# Design review: a nanobody on the Ser28–Pro33 ridge of a GmrSD C-terminal domain protein

The binder covers a ridge on the target where the end of a helix (Ile27, Ser28, Glu29) runs into a loop (Ser30, Leu31, Glu32, Pro33). Beside the ridge lie two tyrosines on strands, Tyr49 and Tyr56, and beyond them a second helix carrying Glu125, Tyr126 and Gln129. The surface is mixed: Leu31 and the tyrosines offer greasy and aromatic area, the glutamates offer negative charge, and the loop exposes backbone that can accept or donate hydrogen bonds.

The target is a GmrSD restriction endonucleases C-terminal domain-containing protein from Pseudomonadota, and the binder is a nanobody. Computer models of each interface were generated and then scored to predict the effect on binding; nothing here was measured in a laboratory. Residues are numbered sequentially along each chain, so the nanobody numbers do not follow an antibody scheme.

Target sequence: MPYLRTDYHHWIDEDHDCQNTRQEVLISESLEPVDLDQKGCKVIGGKWYDPYTDRYFSDPFELDIDHFIPLKHAHLSGADKWSKAKKISFANDLKNPHTLIAVSKSANRSKSDKSITEWLPQNQEYHCQYIKNWLEVKQNWQLSVSDSEANFVKKELEKCND

Starting nanobody sequence: EVQLVESGGGLVQAGESLRLSCAASGSISNFHGMGWYRQPPGKQREGVAAILSDGSISYAESVKGRFAISKANAKNTVYLQMNSLRPEDTAVYYCKVVTPSGNYWGQGTQVTVSS

The predicted pose of the binder on its target:
């Protein structure tokens, strides 16, 4: 199946409370209680720590919600066989703790659709957790880990806390 | 990796107080932020109170003047003092910390306020 980003529709309002997936990630990840618009639907202020760059942000416009496993990488790792409904569920997954993350737009653009063997975050203190989260999200969604990914992860994790 | 354990929840009557504790498995002096969230029945999780690394403290408007967040670095513990509790404060309360390596959540503690 060819990769079509539109098969992974996001952001949806899963529980119909006017707060779509993006807003719910921003609310849960803000370091402090967020400011909402008058209708209570959109986040207009808060405080976010971007672990990719080790920087703070107060304006939600400066942030993207990153798919920790990029959608195209997931597609190439077994999501190509999923129903459209399962693809949408992955793209909007609020149930698993690391599938979605609020990060700076610049870091998200640098990461793009790259594998863990092609890109690691600028913040080296986050490398070990990034690698663990990569594996955790793939395990949660039963996505395949290539031989090159497995070798890379094994070597990098030997350097972490051991 | 940081593990968080909340305690201090329970059933109380409106107007009473509770003190929640969140014990961390490591030093909390280098966290970027620490805070409390709550999830009321049938609603989304919402922020309640936070302490940032620069010492600044913030509260949700609905709890200002009633709740107080504090930390004890020597005990690796964050506290939430909840005074003048109301039935609408009923929720599962979660502790969260933000570190350079990521965000960590506790398992939550139930607070139920009866009228």
């Amino acid at each position: 199946m060819p990769y079509l980003r539109t098969d992974y529709h996001h952001w949806i309002d899963e529980d119909h409370d006017c707060q779509n997936t993006r807003q719910e990630v921003l609310i849960s990840e803000s370091l402090e209680p967020v400011d909402l618009d008058q209708k209570g639907c959109k986040v207009i202020g808060g405080k976010w720590y971007d672990p990719y760059t080790d920087r703070y942000f107060s304006d939600p416009f400066e942030l993207d919600i990153d798919h920790f496993i990029p959608l195209k990488h997931a597609h190439l790792s077994g999501a190509d066989k999923w129903s459209k409904a399962k693809k949408i569920s992955f793209a909007n997954d609020l149930k698993n703790p690391h599938t979605l993350i609020a990060v700076s737009k610049s870091a998200n653009r640098s990461k793009s659709d790259k594998s863990i063997t092609e890109w690691l975050p600028q913040n080296q203190e986050y490398h070990c957790q990034y690698i663990k989260n990569w594996l955790e999200v793939k395990q949660n969604w039963q996505l395949s880990v290539s031989d090159s990914e497995a070798n890379f992860v094994k070597k990098e994790l030997e350097k972490c806390n051991d | 990796e940081v593990q968080l354990v909340e305690s201090g929840g329970g059933l109380v009557q409106a107007g009473e107080s509770l003190r929640l504790s969140c014990a961390a498995s490591g030093s909390i002096s280098n966290f970027h932020g620490m805070g409390w969230y709550r999830q009321p029945p049938g609603k989304q999780r919402e922020g309640v109170a936070a302490i940032l690394s620069d010492g600044s403290i913030s509260y949700a408007e609905s709890v200002k003047g009633r709740f107080a967040i504090s930390k004890a670095n020597a005990k690796n513990t964050v506290y939430l003092q909840m005074n003048s509790l109301r039935p609408e404060d009923t929720a599962v309360y979660y502790c969260k910390v933000v570190t350079p390596s990521g965000n960590y959540w506790g398992q939550g503690t139930q607070v139920t306020v009866s009228s």

In the starting model, the binder's His32 (CDR1) sat against the target's Tyr49 and Tyr56 and hydrogen-bonded to both. In CDR2, Leu52 lay on Leu31, while Ala50 and Ser58 rested on Glu32. In CDR3, Val98 touched Leu31 and Tyr49, Pro100 touched Glu125, and the side chain of Lys96 hydrogen-bonded to the backbone of Ser28 and Glu29. From the framework, Tyr37 reached the backbone of Ser30, and Gln44 reached Asp15.

## G102I

The first design changed Gly102, near the end of CDR3. With no side chain, this glycine made only slight contact with the target's Tyr126. The mutation put a branched, greasy side chain there.

Predicted affinity decreased, so the starting sequence remained the best design so far. Ile102 did find a surface, lying against Gln129, and Leu52 added contact with Glu32. A likely reason for the loss is that a greasy side chain gains little from a polar glutamine, while the loop gives up the flexibility of glycine.

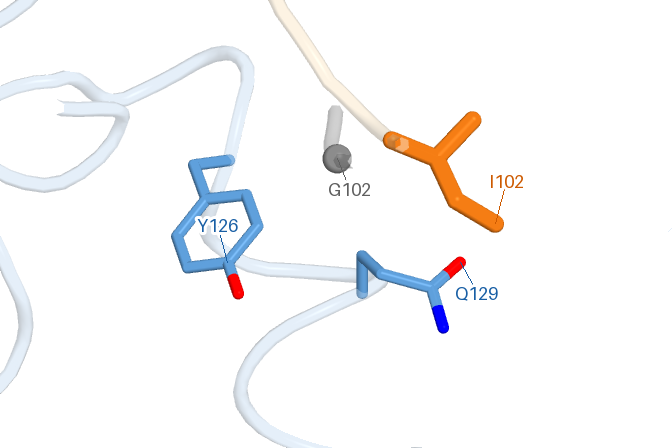
Close-up of G102I, with the old side chain in gray, the new one in orange, and the target's Tyr126 and Gln129 in blue. In every panel, a dashed line is a polar contact in that particular model; the description keeps to bonds found in a majority of the models.

## S58R

Ser58 sits in CDR2, where its small side chain rested on the target's Glu32 without a modelled hydrogen bond. The mutation to arginine made it long and positively charged.

Predicted affinity increased, and S58R was carried forward. Arg58 kept the contact with Glu32 and added a salt bridge to it. Opposite charges probably account for the gain: serine could only touch the glutamate, whereas arginine can pair with it.

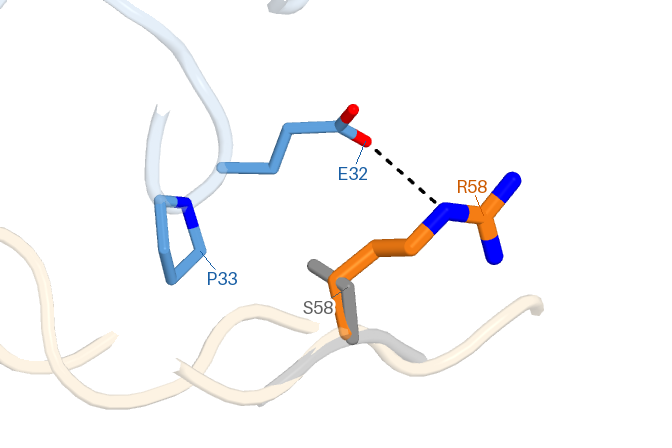
Close-up of S58R, with the target's Glu32 and Pro33.

## A50N

Also in CDR2, Ala50 packed its single methyl group against Glu32. Asparagine is larger and polar.

With this mutation predicted affinity decreased, and the design with Arg58 stayed the best so far. On paper the contacts looked richer: the Asn50 side chain hydrogen-bonded to the backbone of Leu31 and touched both Leu31 and Glu32. The added bulk may have cost more in this close-packed spot than the new hydrogen bond returned, though the contacts alone do not show that cost.

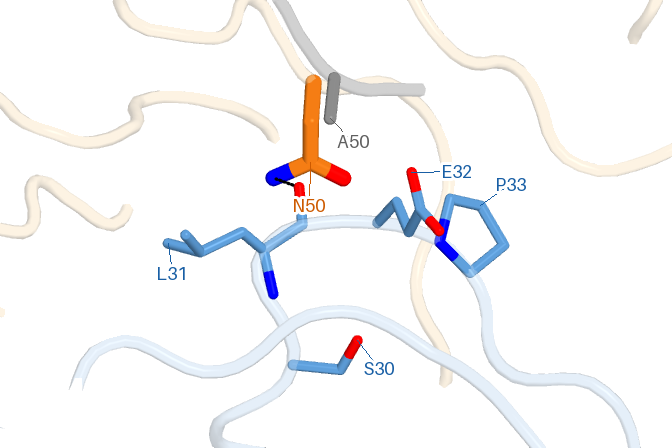
Close-up of A50N, with the target's Ser30, Leu31, Glu32 and Pro33.

## L52Y

Leu52, the central greasy residue of CDR2, lay on the target's Leu31. Tyrosine would keep some of that greasy character but add a ring and a hydroxyl group.

Predicted affinity decreased sharply, and the mutation was dropped. The model did not settle on a trustworthy placement for this design, so no new contacts can be described. Leucine against leucine is a compact match, and the larger, flat tyrosine may not fit in the same space.

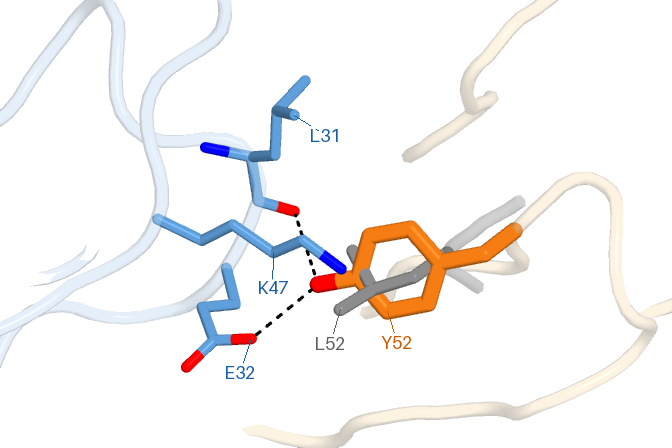
Close-up of L52Y, with the target's Leu31, Glu32 and Lys47.

## R58F

This design returned to position 58, where Arg58 now held its salt bridge with the target's Glu32. Phenylalanine is bulky too, but uncharged.

Predicted affinity decreased, leaving Arg58 in place. Phe58 still lay against Glu32, but the salt bridge was gone. Elsewhere, Ala50 lost its contact with Glu32 and Lys96 lost a hydrogen bond to the backbone of Ser30, while Pro100 gained contacts with Asn123 and Glu125. The missing charge pairing is the simplest explanation, since an aromatic ring cannot replace it beside a carboxylate.

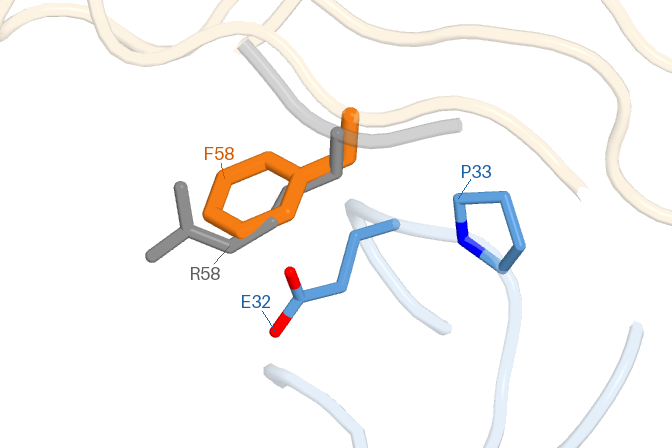
Close-up of R58F, with the target's Glu32 and Pro33.

## R58Y

Tyrosine at the same position restores some polarity through its hydroxyl group, again in exchange for arginine's charge and its salt bridge with Glu32.

The result was a large decrease in predicted affinity, and Arg58 was kept. Tyr58 touched Glu32, but no hydrogen bond to it was modelled. Pro100 again gained contacts with Asn123 and Glu125. Loss of the salt bridge fits the direction of the change; the contacts do not explain why tyrosine fared worse than phenylalanine.

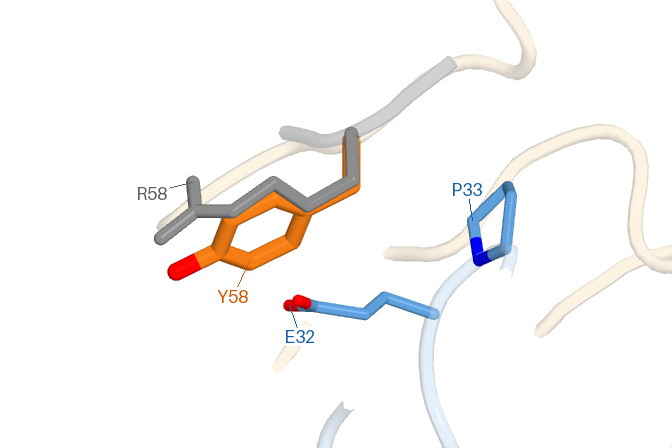
Close-up of R58Y, with the target's Glu32 and Pro33.

## V98Y

Val98, in the middle of CDR3, packed against the target's Leu31 and Tyr49. The mutation replaced this modest side chain with a much larger aromatic one.

Predicted affinity fell by a large margin, and the best design so far was unchanged. No reliable placement emerged from the model, so the fate of the old contacts is unclear. Size is the likely problem: the space between the loop and Leu31 may not admit a tyrosine.

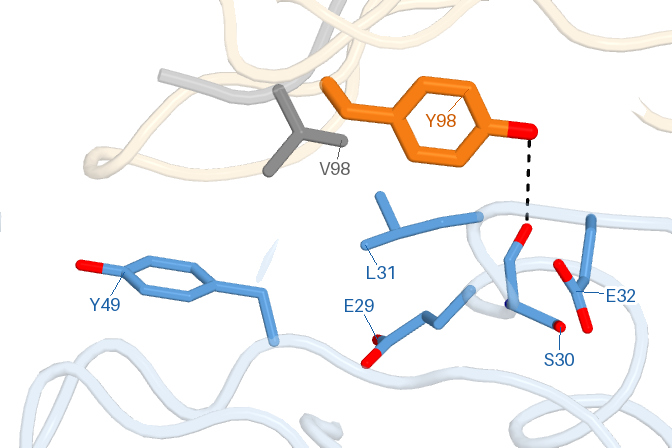
Close-up of V98Y, with the target's Glu29, Ser30, Leu31, Glu32 and Tyr49.

## V98A

The opposite change at the same position trimmed valine to alanine, putting its contacts with Leu31 and Tyr49 at risk.

Predicted affinity increased, and V98A joined S58R in the best design so far. Ala98 itself made only marginal contact with Leu31, but His32 now packed on that leucine. The smaller side chain may have made room for its neighbor to come closer, which would also fit the poor result with tyrosine.

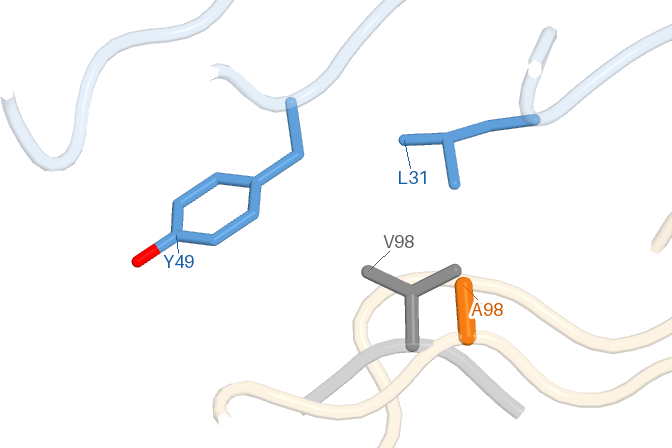
Close-up of V98A, with the target's Leu31 and Tyr49.

## R58S

This design put the original serine back at position 58, now alongside Ala98. It tested whether Arg58, with its salt bridge to Glu32, still mattered in the new setting.

Predicted affinity decreased, and arginine stayed. Ser58 touched Glu32 but formed no salt bridge. Leu52 gained contact with Glu32, while His32 lost its packing on Leu31. The most direct reading is that the charge pairing was still contributing.

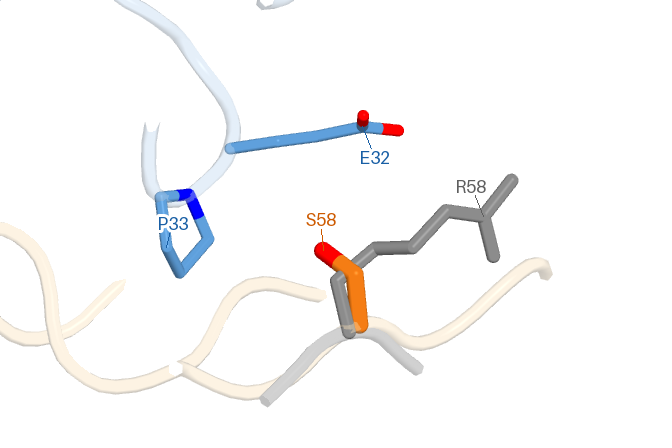
Close-up of R58S, with the target's Glu32 and Pro33.

## P100K

In the best design so far, Pro100 of CDR3 made only slight contact with the target's Tyr49 and Tyr126. Lysine replaced this rigid, uncharged residue with a long, positively charged one.

Predicted affinity increased, and P100K was carried forward with S58R and V98A. Lys100 lay along Tyr49 and formed a salt bridge with Asp54. The side chain of Tyr37 also gained a hydrogen bond to the backbone of Ile27, although His32 lost contact with Tyr56 and Ala60 lost contact with Pro33. The new charge pairing probably outweighed those losses.

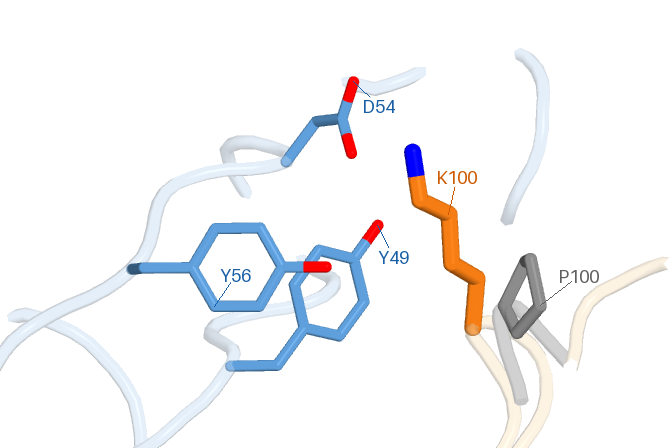
Close-up of P100K, with the target's Tyr49, Asp54 and Tyr56.

## R58I

Isoleucine was the next replacement for Arg58, offering a branched, purely greasy side chain where the salt bridge with Glu32 had been.

Predicted affinity decreased greatly, and the mutation was not kept. The model gave no dependable placement to inspect. A greasy side chain has no way to satisfy the charge on Glu32, which is consistent with the loss.

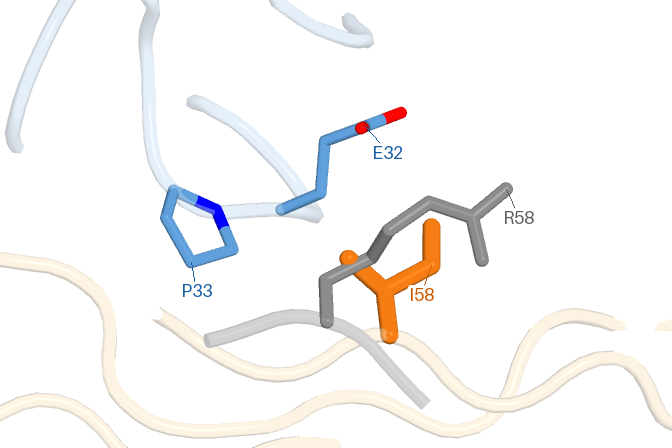
Close-up of R58I, with the target's Glu32 and Pro33.

## A50K

Ala50 still rested on the target's Glu32. Lysine would bring a positive charge close to that glutamate, but also a long chain.

The outcome was a large decrease in predicted affinity, and Ala50 remained. Again the model found no convincing placement, so there was no sign of a new salt bridge. Bulk is the likely obstacle, as it may have been for asparagine here: an attractive charge helps only if the side chain fits.

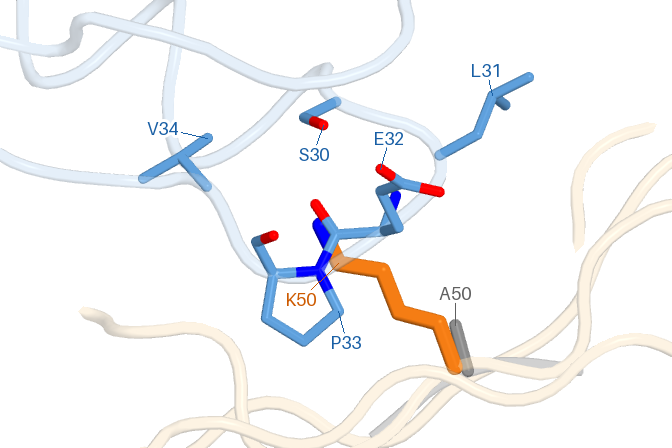
Close-up of A50K, with the variant laid onto the earlier design's pose and the target's Ser30, Leu31, Glu32, Pro33 and Val34.

## R58N

Asparagine at position 58 is shorter than arginine and uncharged, but it can still form hydrogen bonds. It stood in for the salt bridge to Glu32.

Predicted affinity was essentially unchanged, so Arg58 was retained. Asn58 touched Glu32 and hydrogen-bonded to it. His32 regained contact with Tyr56, and Leu52 reached Lys47. A hydrogen bond to the glutamate, perhaps helped by these other contacts, may have made up for the lost charge.

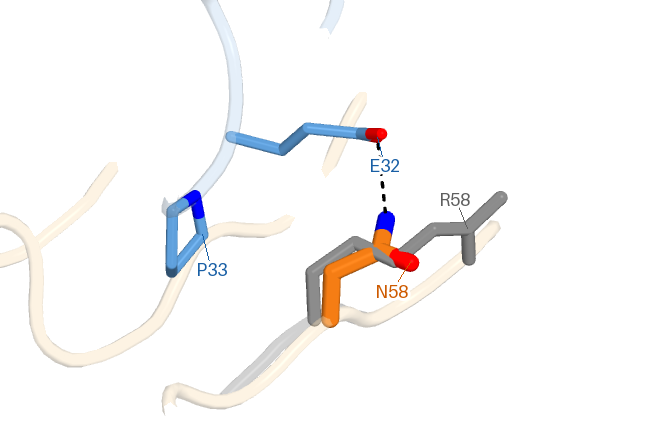
Close-up of R58N, with the target's Glu32 and Pro33.

## S101Y

Ser101, next to Lys100 in CDR3, packed on the target's Gln129. Tyrosine offered a much larger surface there.

Predicted affinity barely moved, and serine was kept. Tyr101 still packed on Gln129, but Lys100 exchanged its salt bridge with Asp54 for one with Glu125, and His32 lost contact with Leu31. One salt bridge replacing another may explain why the change was nearly neutral.

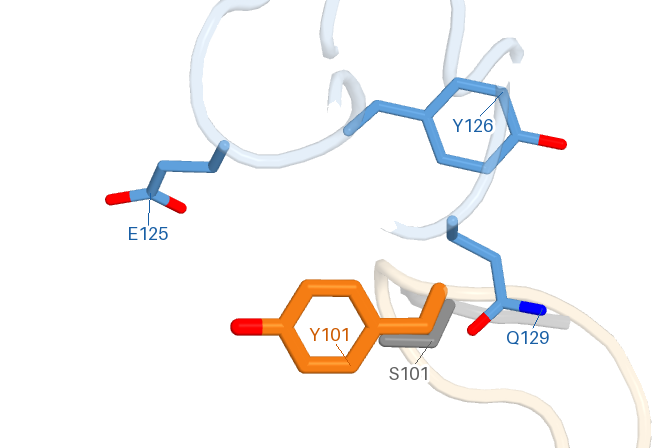
Close-up of S101Y, with the target's Glu125, Tyr126 and Gln129.

## A50L

Leucine at position 50 tested a greasy enlargement of Ala50, which was still in contact with Glu32.

Predicted affinity dropped sharply, and alanine stayed. Leu50 touched both Leu31 and Glu32, so the loss came despite more contact with the target. Crowding is again the likely reason, now with a side chain that is neither polar nor charged.

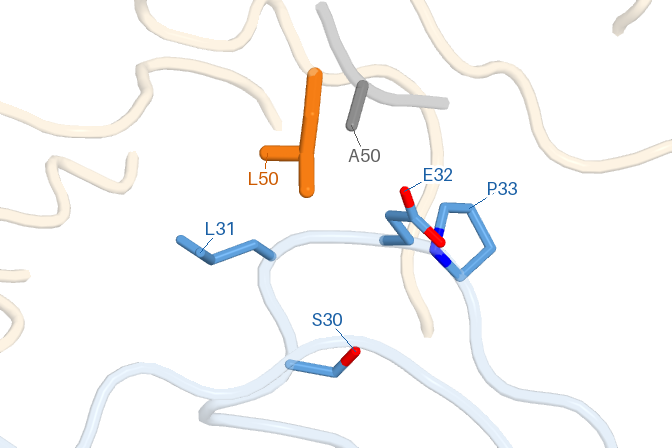
Close-up of A50L, with the target's Ser30, Leu31, Glu32 and Pro33.

## H32L

His32, in CDR1, packed on Leu31 and Tyr49 and hydrogen-bonded to Tyr56. Leucine would give up that hydrogen bond for a fully greasy side chain.

Predicted affinity increased, and H32L was added to the best design so far. Leu32 packed on Leu31, Tyr49 and Tyr56 together, although Ala50 lost its contact with Glu32. A greasy side chain probably suits this leucine-and-tyrosine patch better than a polar ring does, even at the price of a hydrogen bond.

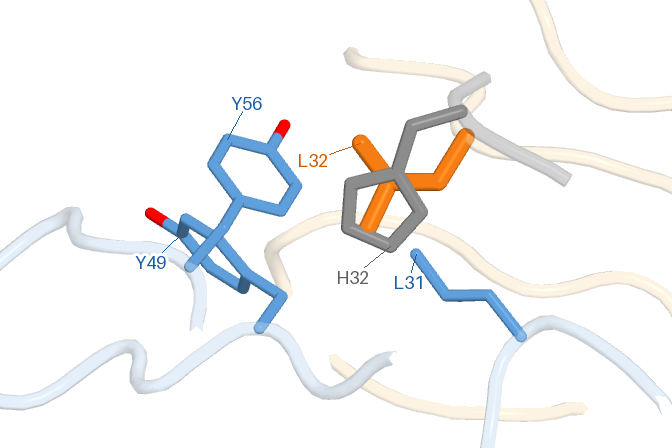
Close-up of H32L, with the target's Leu31, Tyr49 and Tyr56.

## N103L

Asn103, late in CDR3, only grazed the target's Ser28 and Glu29. Leucine replaced its polar side chain with a greasy one.

Predicted affinity was about the same, and the mutation was not adopted. Leu103 packed on Glu29, but a greasy contact with a charged residue probably adds little.

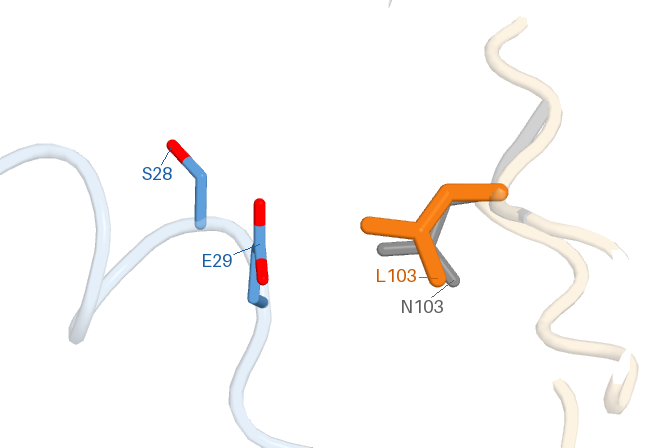
Close-up of N103L, with the target's Ser28 and Glu29.

## The best design overall

The best design carried H32L/S58R/V98A/P100K, and its predicted affinity was far higher than that of the starting nanobody.

Final nanobody sequence: EVQLVESGGGLVQAGESLRLSCAASGSISNFLGMGWYRQPPGKQREGVAAILSDGSIRYAESVKGRFAISKANAKNTVYLQMNSLRPEDTAVYYCKVATKSGNYWGQGTQVTVSS

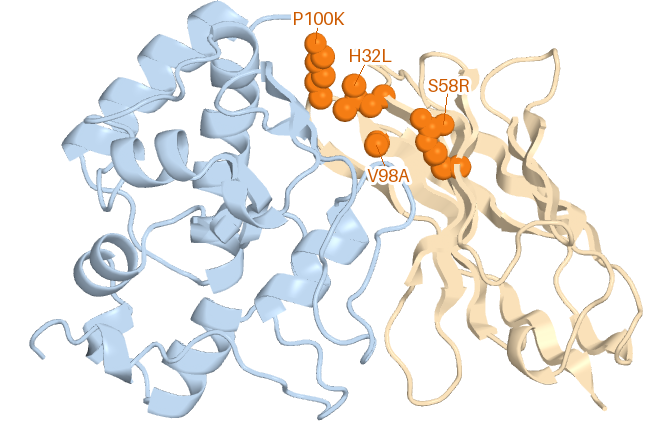
The whole final complex, with the target in pale blue, the binder in pale orange, and the side chains that differ from the start as orange spheres.

## What this target wants from a binder

The predictions favor a greasy center flanked by positive charge. At the center, leucine at binder position 32 covers the target's Leu31, Tyr49 and Tyr56, and Leu52 lies on Leu31. Only tyrosine was tried in place of Leu52, and it did badly.

Position 58 faces Glu32 and favors a side chain that can pair with it. Arginine did so through a salt bridge, and asparagine matched it through a hydrogen bond in the one background where it was tried. Serine, phenylalanine, tyrosine and isoleucine all did worse. At position 100, lysine gained a salt bridge with Asp54; no other replacement was tested there.

Small side chains are favored where the binder runs close to the loop. Position 50 should stay alanine, since asparagine, lysine and leucine all lowered predicted affinity, whatever their chemistry. At position 98, alanine beat valine, and tyrosine was much worse.

Lys96 and Tyr37 hydrogen-bond to the exposed backbone around Ser28 and Ser30. Neither was mutated, so their importance is only suggested by the models, but they are sensible residues to keep. At the CDR3 edge, enlarging Ser101 or Asn103 brought no clear benefit, and isoleucine at Gly102 was unfavorable. The main things to avoid are bulk at positions 50 and 98, and greasy or aromatic side chains facing Glu32 from position 58. More contact did not reliably mean better predicted binding.